# Single and paired swaps in a nanobody against an Acidobacteriota nucleotidyltransferase

## Sequences and site

The target was a nucleotidyltransferase from Acidobacteriota, possibly a single domain of the full protein. The binder was a 121-residue nanobody (VHH). Both chains are numbered sequentially as shown.

Target sequence: MVELARDFDEFFSCLTAHNVEFVIVGAYALAFHGVPRFTGDIDVLIRPNRILQMGVEPVQIHVISSVSGVTWDEAWEGRKVGPWGDHELPFIGRREFIRNKRASGRLKDLADIEALGDDDPASD

Starting nanobody sequence: QVQLVESGGGLVQPGGSLRLSCAASGIILDNDAVGWYRQAPGKQRELVARSTGGFPEFYADSVKGRFTISRDNDKSTVYLQMNSLKPEDTAVYYCNIIRYYRGGTGRDESWGQGTQVTVSS

Co-folded model of the target and the binder:
């Protein structure tokens, strides 16, 4: 996991070039907030009603239009833009991440919340 | 206000080791991006190593396998372990911390004053 996969780089460059609004959620957002987890696919939340179809589903990228417990507007307004590879990408904010995981309620989701800790001195 | 103070630089022989420290005041580290840059005389400042959140650390090709970035969030301190030093590593080393904010805009970037590392026979 040293370098970004070429498919990821091309995908995000394409989204940026077309001014597509999106927010990274799931495991990669957890990693952004400090808990290492680099297995599986990257989850990308887009605005509902946006069609992003033409050859867009690269391996290991999941494009979704909703998550539990958090509306698109909440995820967008609370996003933090940070570095990932050569990109500056929007990640779901810590507050919204926790809300999403609590609403999902699986044991692993609750464990993710515990791993993040209760304190957020970085102000969310 | 955030203040960064680097230490641990000095003169060392080729093949030697140094451990740089960056003490941050006015901030408690969390998922902030932390990094070490260096600037040799007549050259542009270059990124040497970076650690962001829980992502794998980045290293410039010229230092991979020899340098290790680490951080102690409880002490608000960032480190650079430098092994197998070469004359080409001679430079002023700078600590950098970037804090990101909600709303997709705004970040604070802080720099230290630098610490000299000289690798010479």
């Amino acid at each position: 996991m040293v370098e970004l996969a070429r498919d990821f780089d091309e995908f995000f460059s394409c989204l940026t070039a077309h001014n597509v609004e999106f927010v990274i959620v799931g495991a990669y957002a957890l990693a952004f907030h400090g808990v290492p987890r680099f297995t599986g696919d990257i989850d990308v939340l887009i605005r509902p009603n946006r069609i992003l179809q033409m050859g867009v589903e690269p391996v290991q990228i999941h494009v979704i239009s909703s998550v539990s417990g958090v509306t698109w507007d909440e995820a967008w307004e609370g996003r933090k833009v940070g570095p990932w590879g050569d990109h500056e990408l929007p990640f779901i904010g810590r507050r919204e991440f926790i809300r999403n995981k609590r609403a999902s309620g699986r044991l692993k989701d609750l464990a993710d919340i515990e791993a993040l800790g209760d304190d957020d001195p970085a102000s969310d | 206000q955030v203040q960064l103070v680097e230490s641990g630089g000095g003169l060392v022989q080729p093949g030697g080791s140094l451990r740089l420290s960056c003490a941050a005041s006015g901030i408690i580290l969390d998922n902030d991006a932390v990094g070490w840059y260096r600037q040799a005389p007549g050259k542009q400042r270059e990124l040497v190593a970076r650690s962001t959140g829980g992502f794998p650390e980045f290293y410039a090709d010229s230092v991979k396998g020899r340098f290790t970035i680490s951080r102690d969030n409880d002490k608000s301190t960032v480190y650079l372990q430098m092994n197998s030093l070469k004359p080409e590593d001679t430079a002023v080393y700078y600590c950098n911390i970037i804090r990101y904010y909600r709303g997709g805009t705004g970040r604070d970037e802080s720099w230290g004053q630098g610490t000299q590392v000289t690798v010479s026979s």

All structures and all changes in binding were predicted computationally; none was confirmed by measurement, and whether any of these designs binds is unknown.

The modeled site combined a greasy patch (target A31, F32, W84 and F91, bordered by P83) with a charged rim that included target R79, K80, E88, R94, R95, E96 and D120. In the starting model, binder F55 in CDR2 packed against the patch, while neighboring G54 paired backbone to backbone with target A31. In CDR1, binder N31 hydrogen-bonded to the backbone of target F32. In CDR3, binder Y100 lay on target V81, G82 and P83, binder G103 and G104 paired through their backbones with target R79, and binder R102 and R107 formed salt bridges with target E96 and E88.

Each candidate below was built on the template, meaning the best design at that point.

## N31L

The modeled complex suggested that N31L, versus the template, greatly loosened binding to the target. Binder N31 sat in CDR1, where its side chain hydrogen-bonded to the backbone of target F32 and packed on target H33. With leucine, the model gave no dependable placement for the residue. A likely reason is polarity: leucine is similar in size to asparagine, but its side chain cannot form the hydrogen bond. The starting design stayed the template.

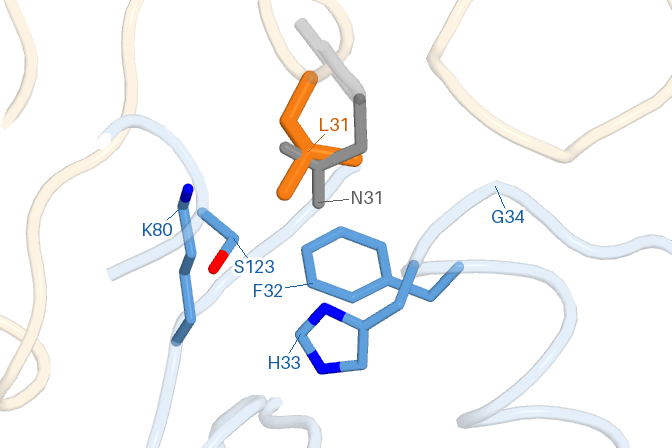
Close-up of N31L, with the old side chain in gray, the new one in orange and target residues, including F32 and H33, in blue. The close-ups each come from a single predicted structure, whose polar contacts are dashed; the discussion ignores those that don't recur across predictions.

## N31Y + F55Y

Candidate N31Y + F55Y. Predicted outcome: loss of affinity. In CDR1, Y31 still packed on target H33 but no longer hydrogen-bonded to the backbone of target F32. In CDR2, F55 had packed on target A31, F32, F38, W84 and F91, whereas Y55 made only slight contact with Y28, A31 and W84. The added hydroxyl may have suited this greasy patch poorly, but the two swaps were made together and their effects cannot be separated. The template was unchanged.

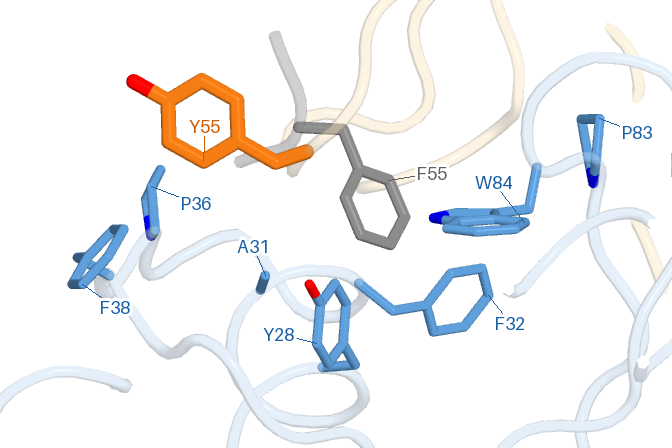
Close-up of the F55Y swap near target A31, F32, F38 and W84.

## F55L

Seemingly, the F55L variant's predicted affinity for the target, compared with that of the template, was higher. The smaller leucine kept the packing on target A31, F32, W84 and F91, added Y28 and gave up F38. Nearby, the side chain of binder T52 gained a hydrogen bond to the backbone of target P83, binder P56 packed on target W84, and binder F58 reached target G85. Leucine is greasy but less bulky than phenylalanine, which may have let this part of CDR2 settle more closely. F55L was carried forward, so the template now had L55.

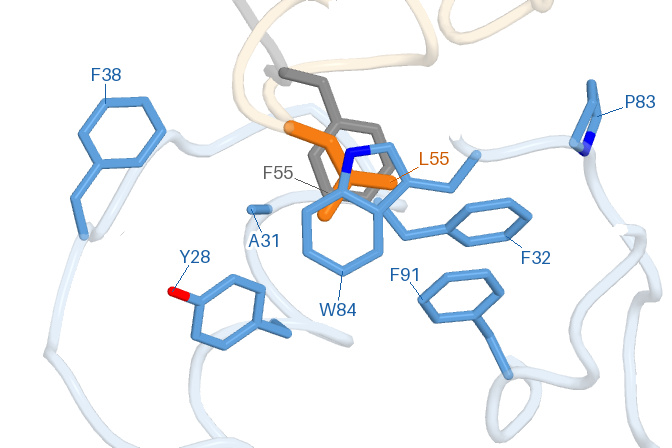
Close-up of F55L near target Y28, A31, F32, W84 and F91.

## G53W

The G53W variant was predicted to bind less strongly than the template. Binder G53, also in CDR2, had only grazed target A31 and F32. W53 packed on target G34 and hydrogen-bonded to its backbone, while binder N31 and Y100 gained hydrogen bonds to target K80 and E88. Against these gains, neighboring G54 lost its backbone pairing with target A31, L55 lost its packing on W84, and Y100 lost its packing on F32. The bulk of tryptophan may have disturbed the loop around it. The swap was not kept.

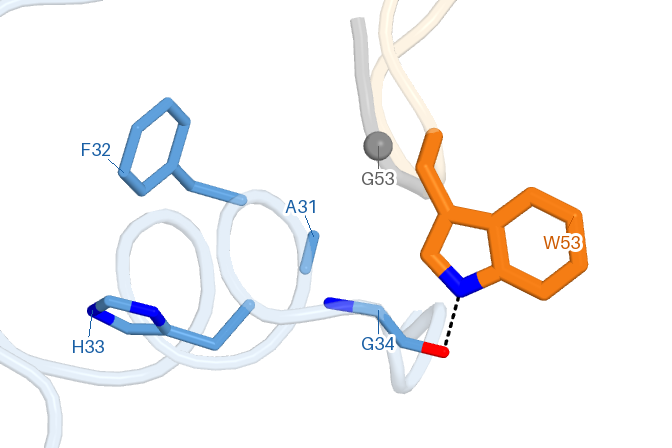
Close-up of G53W near target A31, F32, H33 and G34.

## E57P + Y101G

The modeled complex suggested that E57P + Y101G, versus the template, tightened binding to the target. Neither position explains this through its own contacts: residue 57 in CDR2 had no steady target contact before or after, and residue 101 in CDR3 only brushed target R79 and K80 in both models. The changes appeared elsewhere. Binder N31 gained packing on target F32 and hydrogen bonds to H33 and K80, while F58 lost its packing on G85 and Y100 lost its packing on F32 and K80. Proline stiffens a backbone and glycine loosens it, so an indirect effect on loop shape is possible, but neither swap can be credited alone. Both were carried forward, giving a template with L55, P57 and G101.

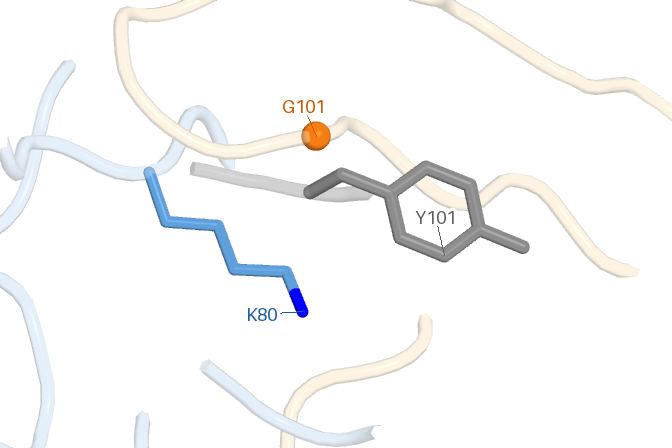
Close-up of the Y101G swap near target K80.

## I27K + Y100E

Candidate I27K + Y100E. Predicted outcome: large loss of affinity. Binder I27, at the edge of CDR1, had only grazed target D120. Binder Y100 in CDR3 had packed on target V81 and hydrogen-bonded to E88. Neither new side chain was placed reliably. E100 would have put a negative charge near the negative charge of target E88, a plausible source of trouble, though the pairing leaves the share of each swap unknown. The template stood.

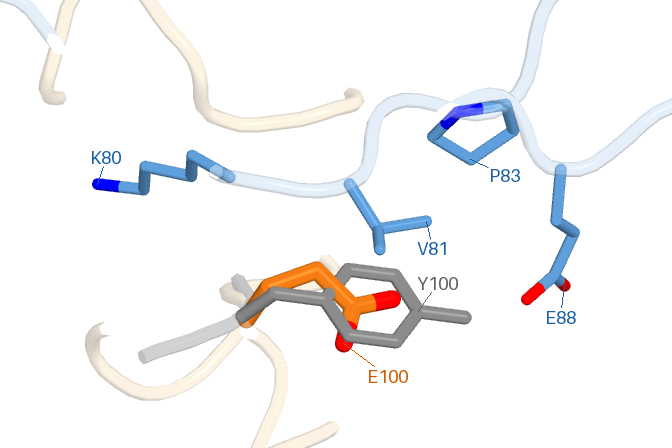
Close-up of the Y100E swap, laid onto the earlier design's pose, near target K80, V81, P83 and E88.

## G54Y

Seemingly, the G54Y variant's predicted affinity for the target, compared with that of the template, was far lower. Y54 gained much packing, on target A31, F32, G82 and F91, and a hydrogen bond to the backbone of P83. It gave up the backbone pairing that G54 had made with target A31. Binder N31 also lost its hydrogen bond to H33, and T52 lost its packing on F32 and G82. The large ring may have taken space that the tight CDR2 backbone needed. G54 was retained.

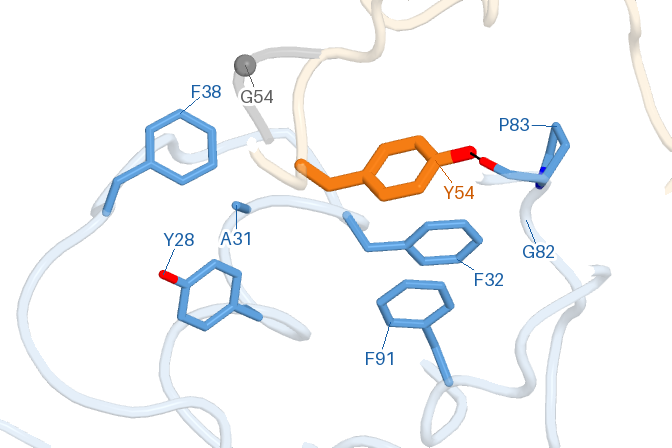
Close-up of G54Y, with the old binder laid onto the new pose, near target A31, F32, G82, P83 and F91.

## G104K

The G104K variant was expected to bind less strongly than the template. Binder G104, in CDR3, had paired backbone to backbone with target R79; K104 made no steady contact. Neighboring G103 also lost a backbone hydrogen bond to R79. New packing of binder F58 on target G85 and of Y100 on E88 did not offset this. Lysine's positive charge beside the positively charged R79 may have contributed. The template was unchanged.

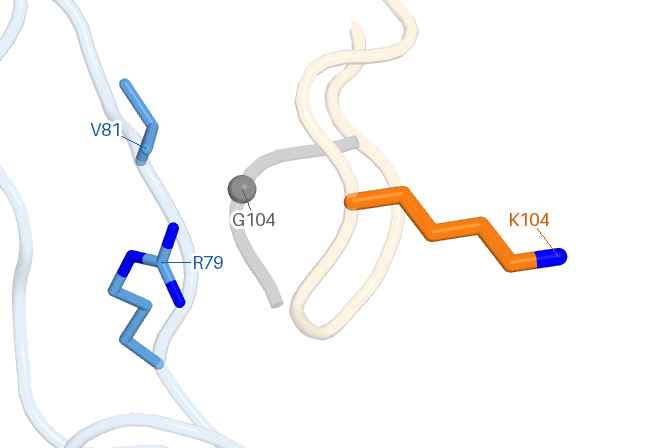
Close-up of G104K near target R79 and V81.

## I27Y

The modeled complex suggested that I27Y, versus the template, left binding to the target about the same. Where I27 had only grazed target D120, Y27 packed on target P121. This contact at the rim of the site brought no clear predicted benefit. The swap was not adopted.

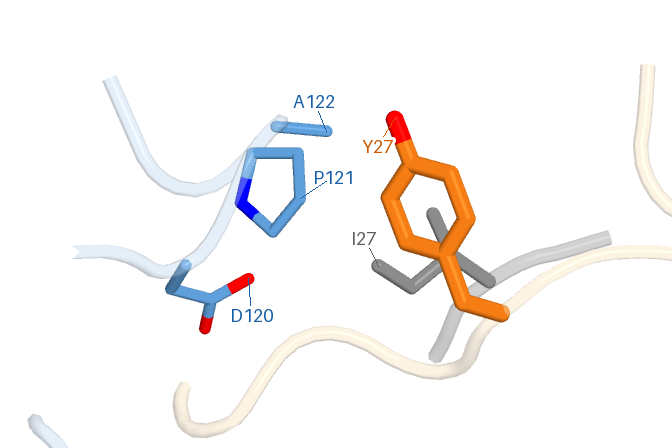
Close-up of I27Y near target D120, P121 and A122.

## L29S + G54W

Candidate L29S + G54W. Predicted outcome: large loss of affinity. In CDR1, binder L29 had packed on target A122 and S123; in CDR2, G54 had paired through its backbone with target A31. Neither replacement had a trustworthy position. Another large aromatic at residue 54, tyrosine, had also fared far worse by itself, so bulk there is a reasonable suspect, but this candidate does not isolate it from L29S. The template stayed in place.

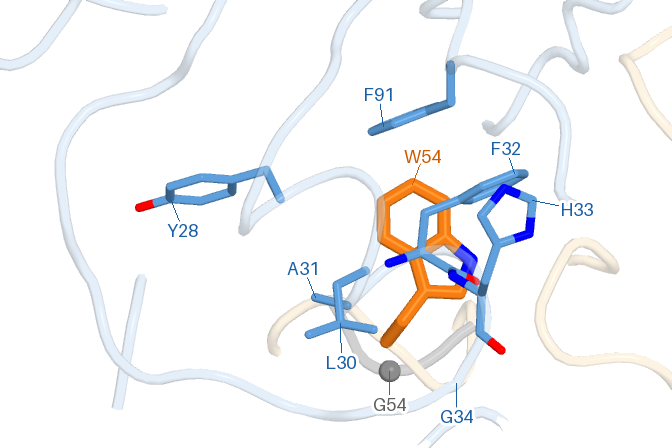
Close-up of the G54W swap, laid onto the earlier design's pose, near target A31, F32, G34 and F91.

## L55I + G103P

Seemingly, the L55I + G103P variant's predicted affinity for the target, compared with that of the template, was far lower. Binder L55 had filled the greasy patch of target A31, F32, W84 and F91, and G103 in CDR3 had formed backbone hydrogen bonds with target E77 and R79. The model placed neither new residue with confidence. Proline is poorly suited to backbone hydrogen bonding, which may have mattered at 103, but the effect of L55I remains unresolved. Neither swap was kept.

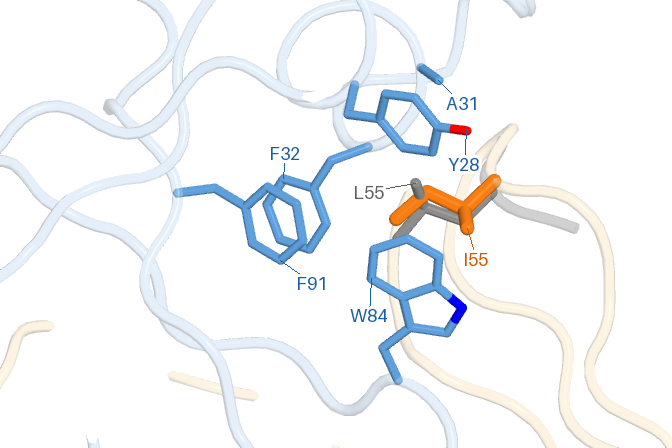
Close-up of the L55I swap near target A31, F32, W84 and F91.

## L29E

The L29E variant was predicted to bind about as strongly as the template. L29's packing on target A122 and S123 gave way to a salt bridge between E29 and target K80, and binder K64 formed another with target E3. One kind of contact may simply have been exchanged for another. L29 remained in the template.

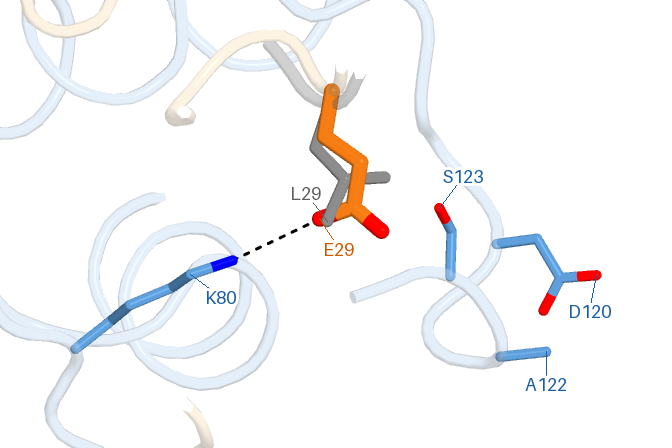
Close-up of L29E near target K80, D120, A122 and S123.

## G53F

The modeled complex suggested that G53F, versus the template, greatly loosened binding to the target. F53 packed on target G34, and other binder residues gained contacts: L47 and R50 with target G85, and P56 with target M1. Yet G54 lost its backbone pairing with target A31, T52 its packing on P83, and L55 its packing on A31. As with tryptophan here, the aromatic's bulk may have disturbed the loop. G53 was kept.

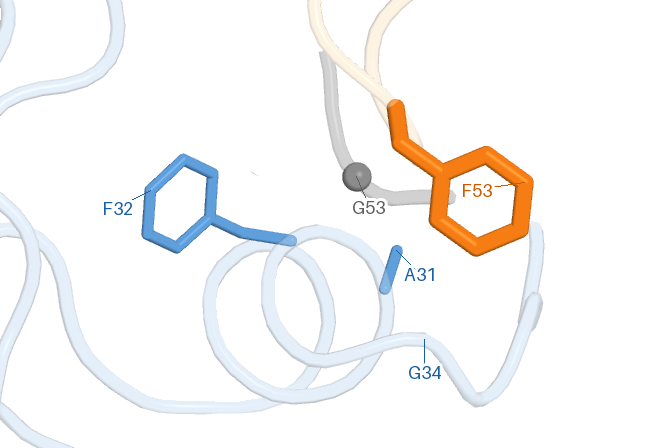
Close-up of G53F near target A31, F32 and G34.

## R50K

Candidate R50K. Predicted outcome: loss of affinity. Binder R50, at the start of CDR2, had packed on target P83, which K50 scarcely reached. New contacts from binder F58 to target G85, Y59 to M1, and K64 to E3 did not compensate. Both side chains are positively charged, so the lost packing is a likelier reason than charge. R50 stayed.

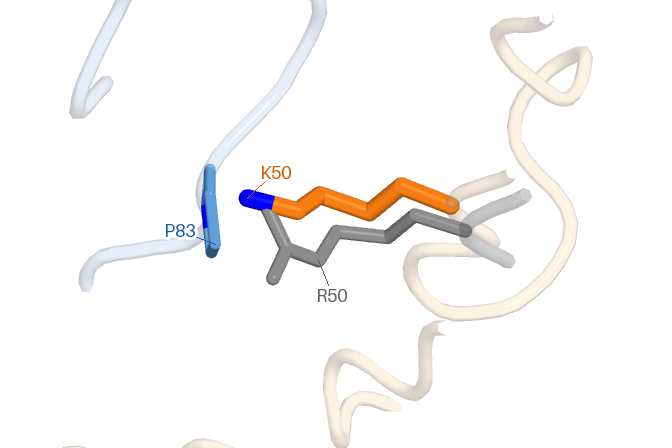
Close-up of R50K near target P83.

## I98M

Seemingly, the I98M variant's predicted affinity for the target, compared with that of the template, was about the same. Binder I98, in CDR3, had only skimmed target P83; M98 packed on it, and F58 packed on target G85. Why this extra contact brought no predicted gain is not evident from the model. The template was unchanged.

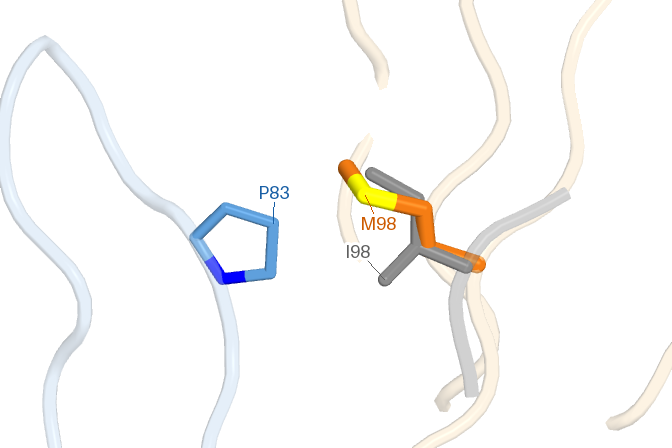
Close-up of I98M near target P83.

## L55W

The L55W variant was predicted to bind far less strongly than the template. W55 touched more of the target than L55 had, adding F12, I24, Y28, I42 and L89 to the original patch, along with a hydrogen bond to the backbone of Y28. Meanwhile binder N31 lost its hydrogen bond to target K80, and P56 lost its packing on W84. Tryptophan may simply be too large to fit here without strain. L55 was kept.

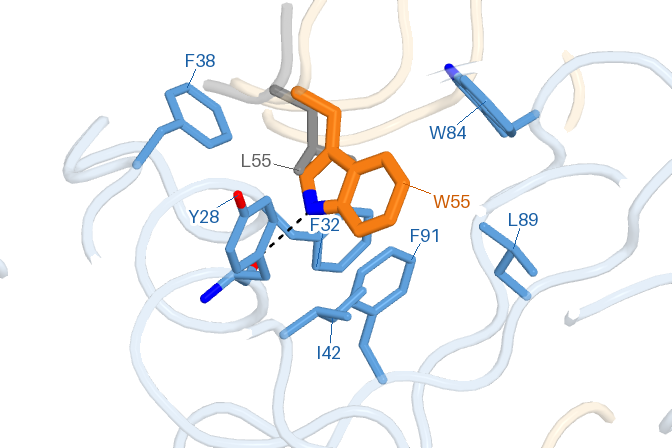
Close-up of L55W near target Y28, F32, I42, W84, L89 and F91.

## G103A

The modeled complex suggested that G103A, versus the template, greatly loosened binding to the target. A103 kept its backbone pairing with target R79 and packed on it, but lost the pairing with E77. In CDR1, binder N31 lost its packing on target F32 and K80 and its hydrogen bond to K80. Even one added methyl group may have been too much in this close backbone contact. G103 was retained.

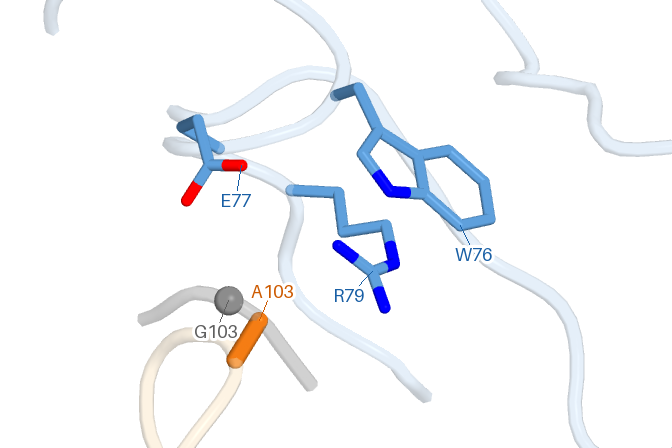
Close-up of G103A near target W76, E77 and R79.

## Final design

The best design overall was the template set by E57P + Y101G, which also carried F55L. It was predicted to bind far better than the starting nanobody, and its interface was modeled with moderate confidence.

Final nanobody sequence: QVQLVESGGGLVQPGGSLRLSCAASGIILDNDAVGWYRQAPGKQRELVARSTGGLPPFYADSVKGRFTISRDNDKSTVYLQMNSLKPEDTAVYYCNIIRYGRGGTGRDESWGQGTQVTVSS

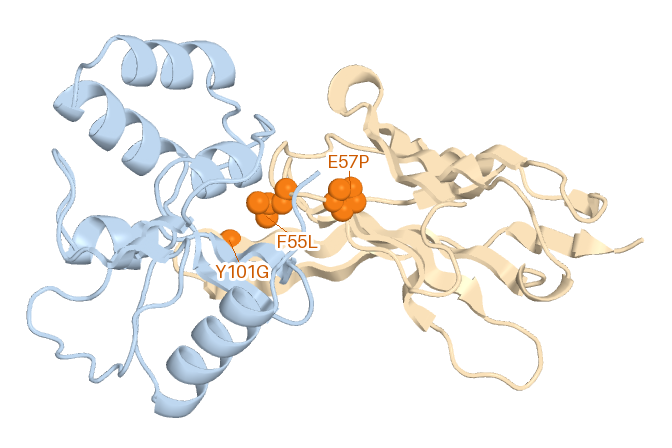
The whole final complex, with the target in pale blue, the binder in pale orange and side chains that differ from the start as orange spheres.

## What this target wants from a binder

The predictions favor a medium-sized, greasy side chain at binder 55, facing target A31, F32, W84 and F91. Leucine ranked above phenylalanine, and tryptophan fell far behind despite touching more residues. Tyrosine and isoleucine were tried only alongside other swaps, so their own effects are uncertain.

Around that anchor, the predictions favor glycine at binder 53 and 54. Every large aromatic tried there did worse, though tryptophan at 54 was tested only with L29S, and in the models of G53W, G53F and G54Y the backbone pairing with target A31 was lost. CDR3 shows a similar preference: glycine at 103 and 104 keeps the backbone close to target R79, with 103 also pairing with E77. Alanine at 103 and lysine at 104 were each predicted to weaken binding.

Binder 31 appears to favor asparagine, a compact polar side chain that reached target F32, H33 and K80 in the final model. Leucine was far worse, and tyrosine also ranked lower, though only alongside F55Y. Arginine at 50 is favored over lysine, probably for its packing on target P83. Tyrosine at 100 contacts target V81 and E88, and a negative charge there looks risky, though glutamate was tested only with I27K. Binder R102, never varied, forms modeled salt bridges with target E96 and D124.

The edges appear more tolerant: I27Y, L29E and I98M changed little. The value of P57 and G101 is known only for the pair. Above all, added contacts were a poor guide by themselves. The predictions favor keeping the close backbone pairings and a well-sized greasy anchor over covering more of the surface with bulky aromatics.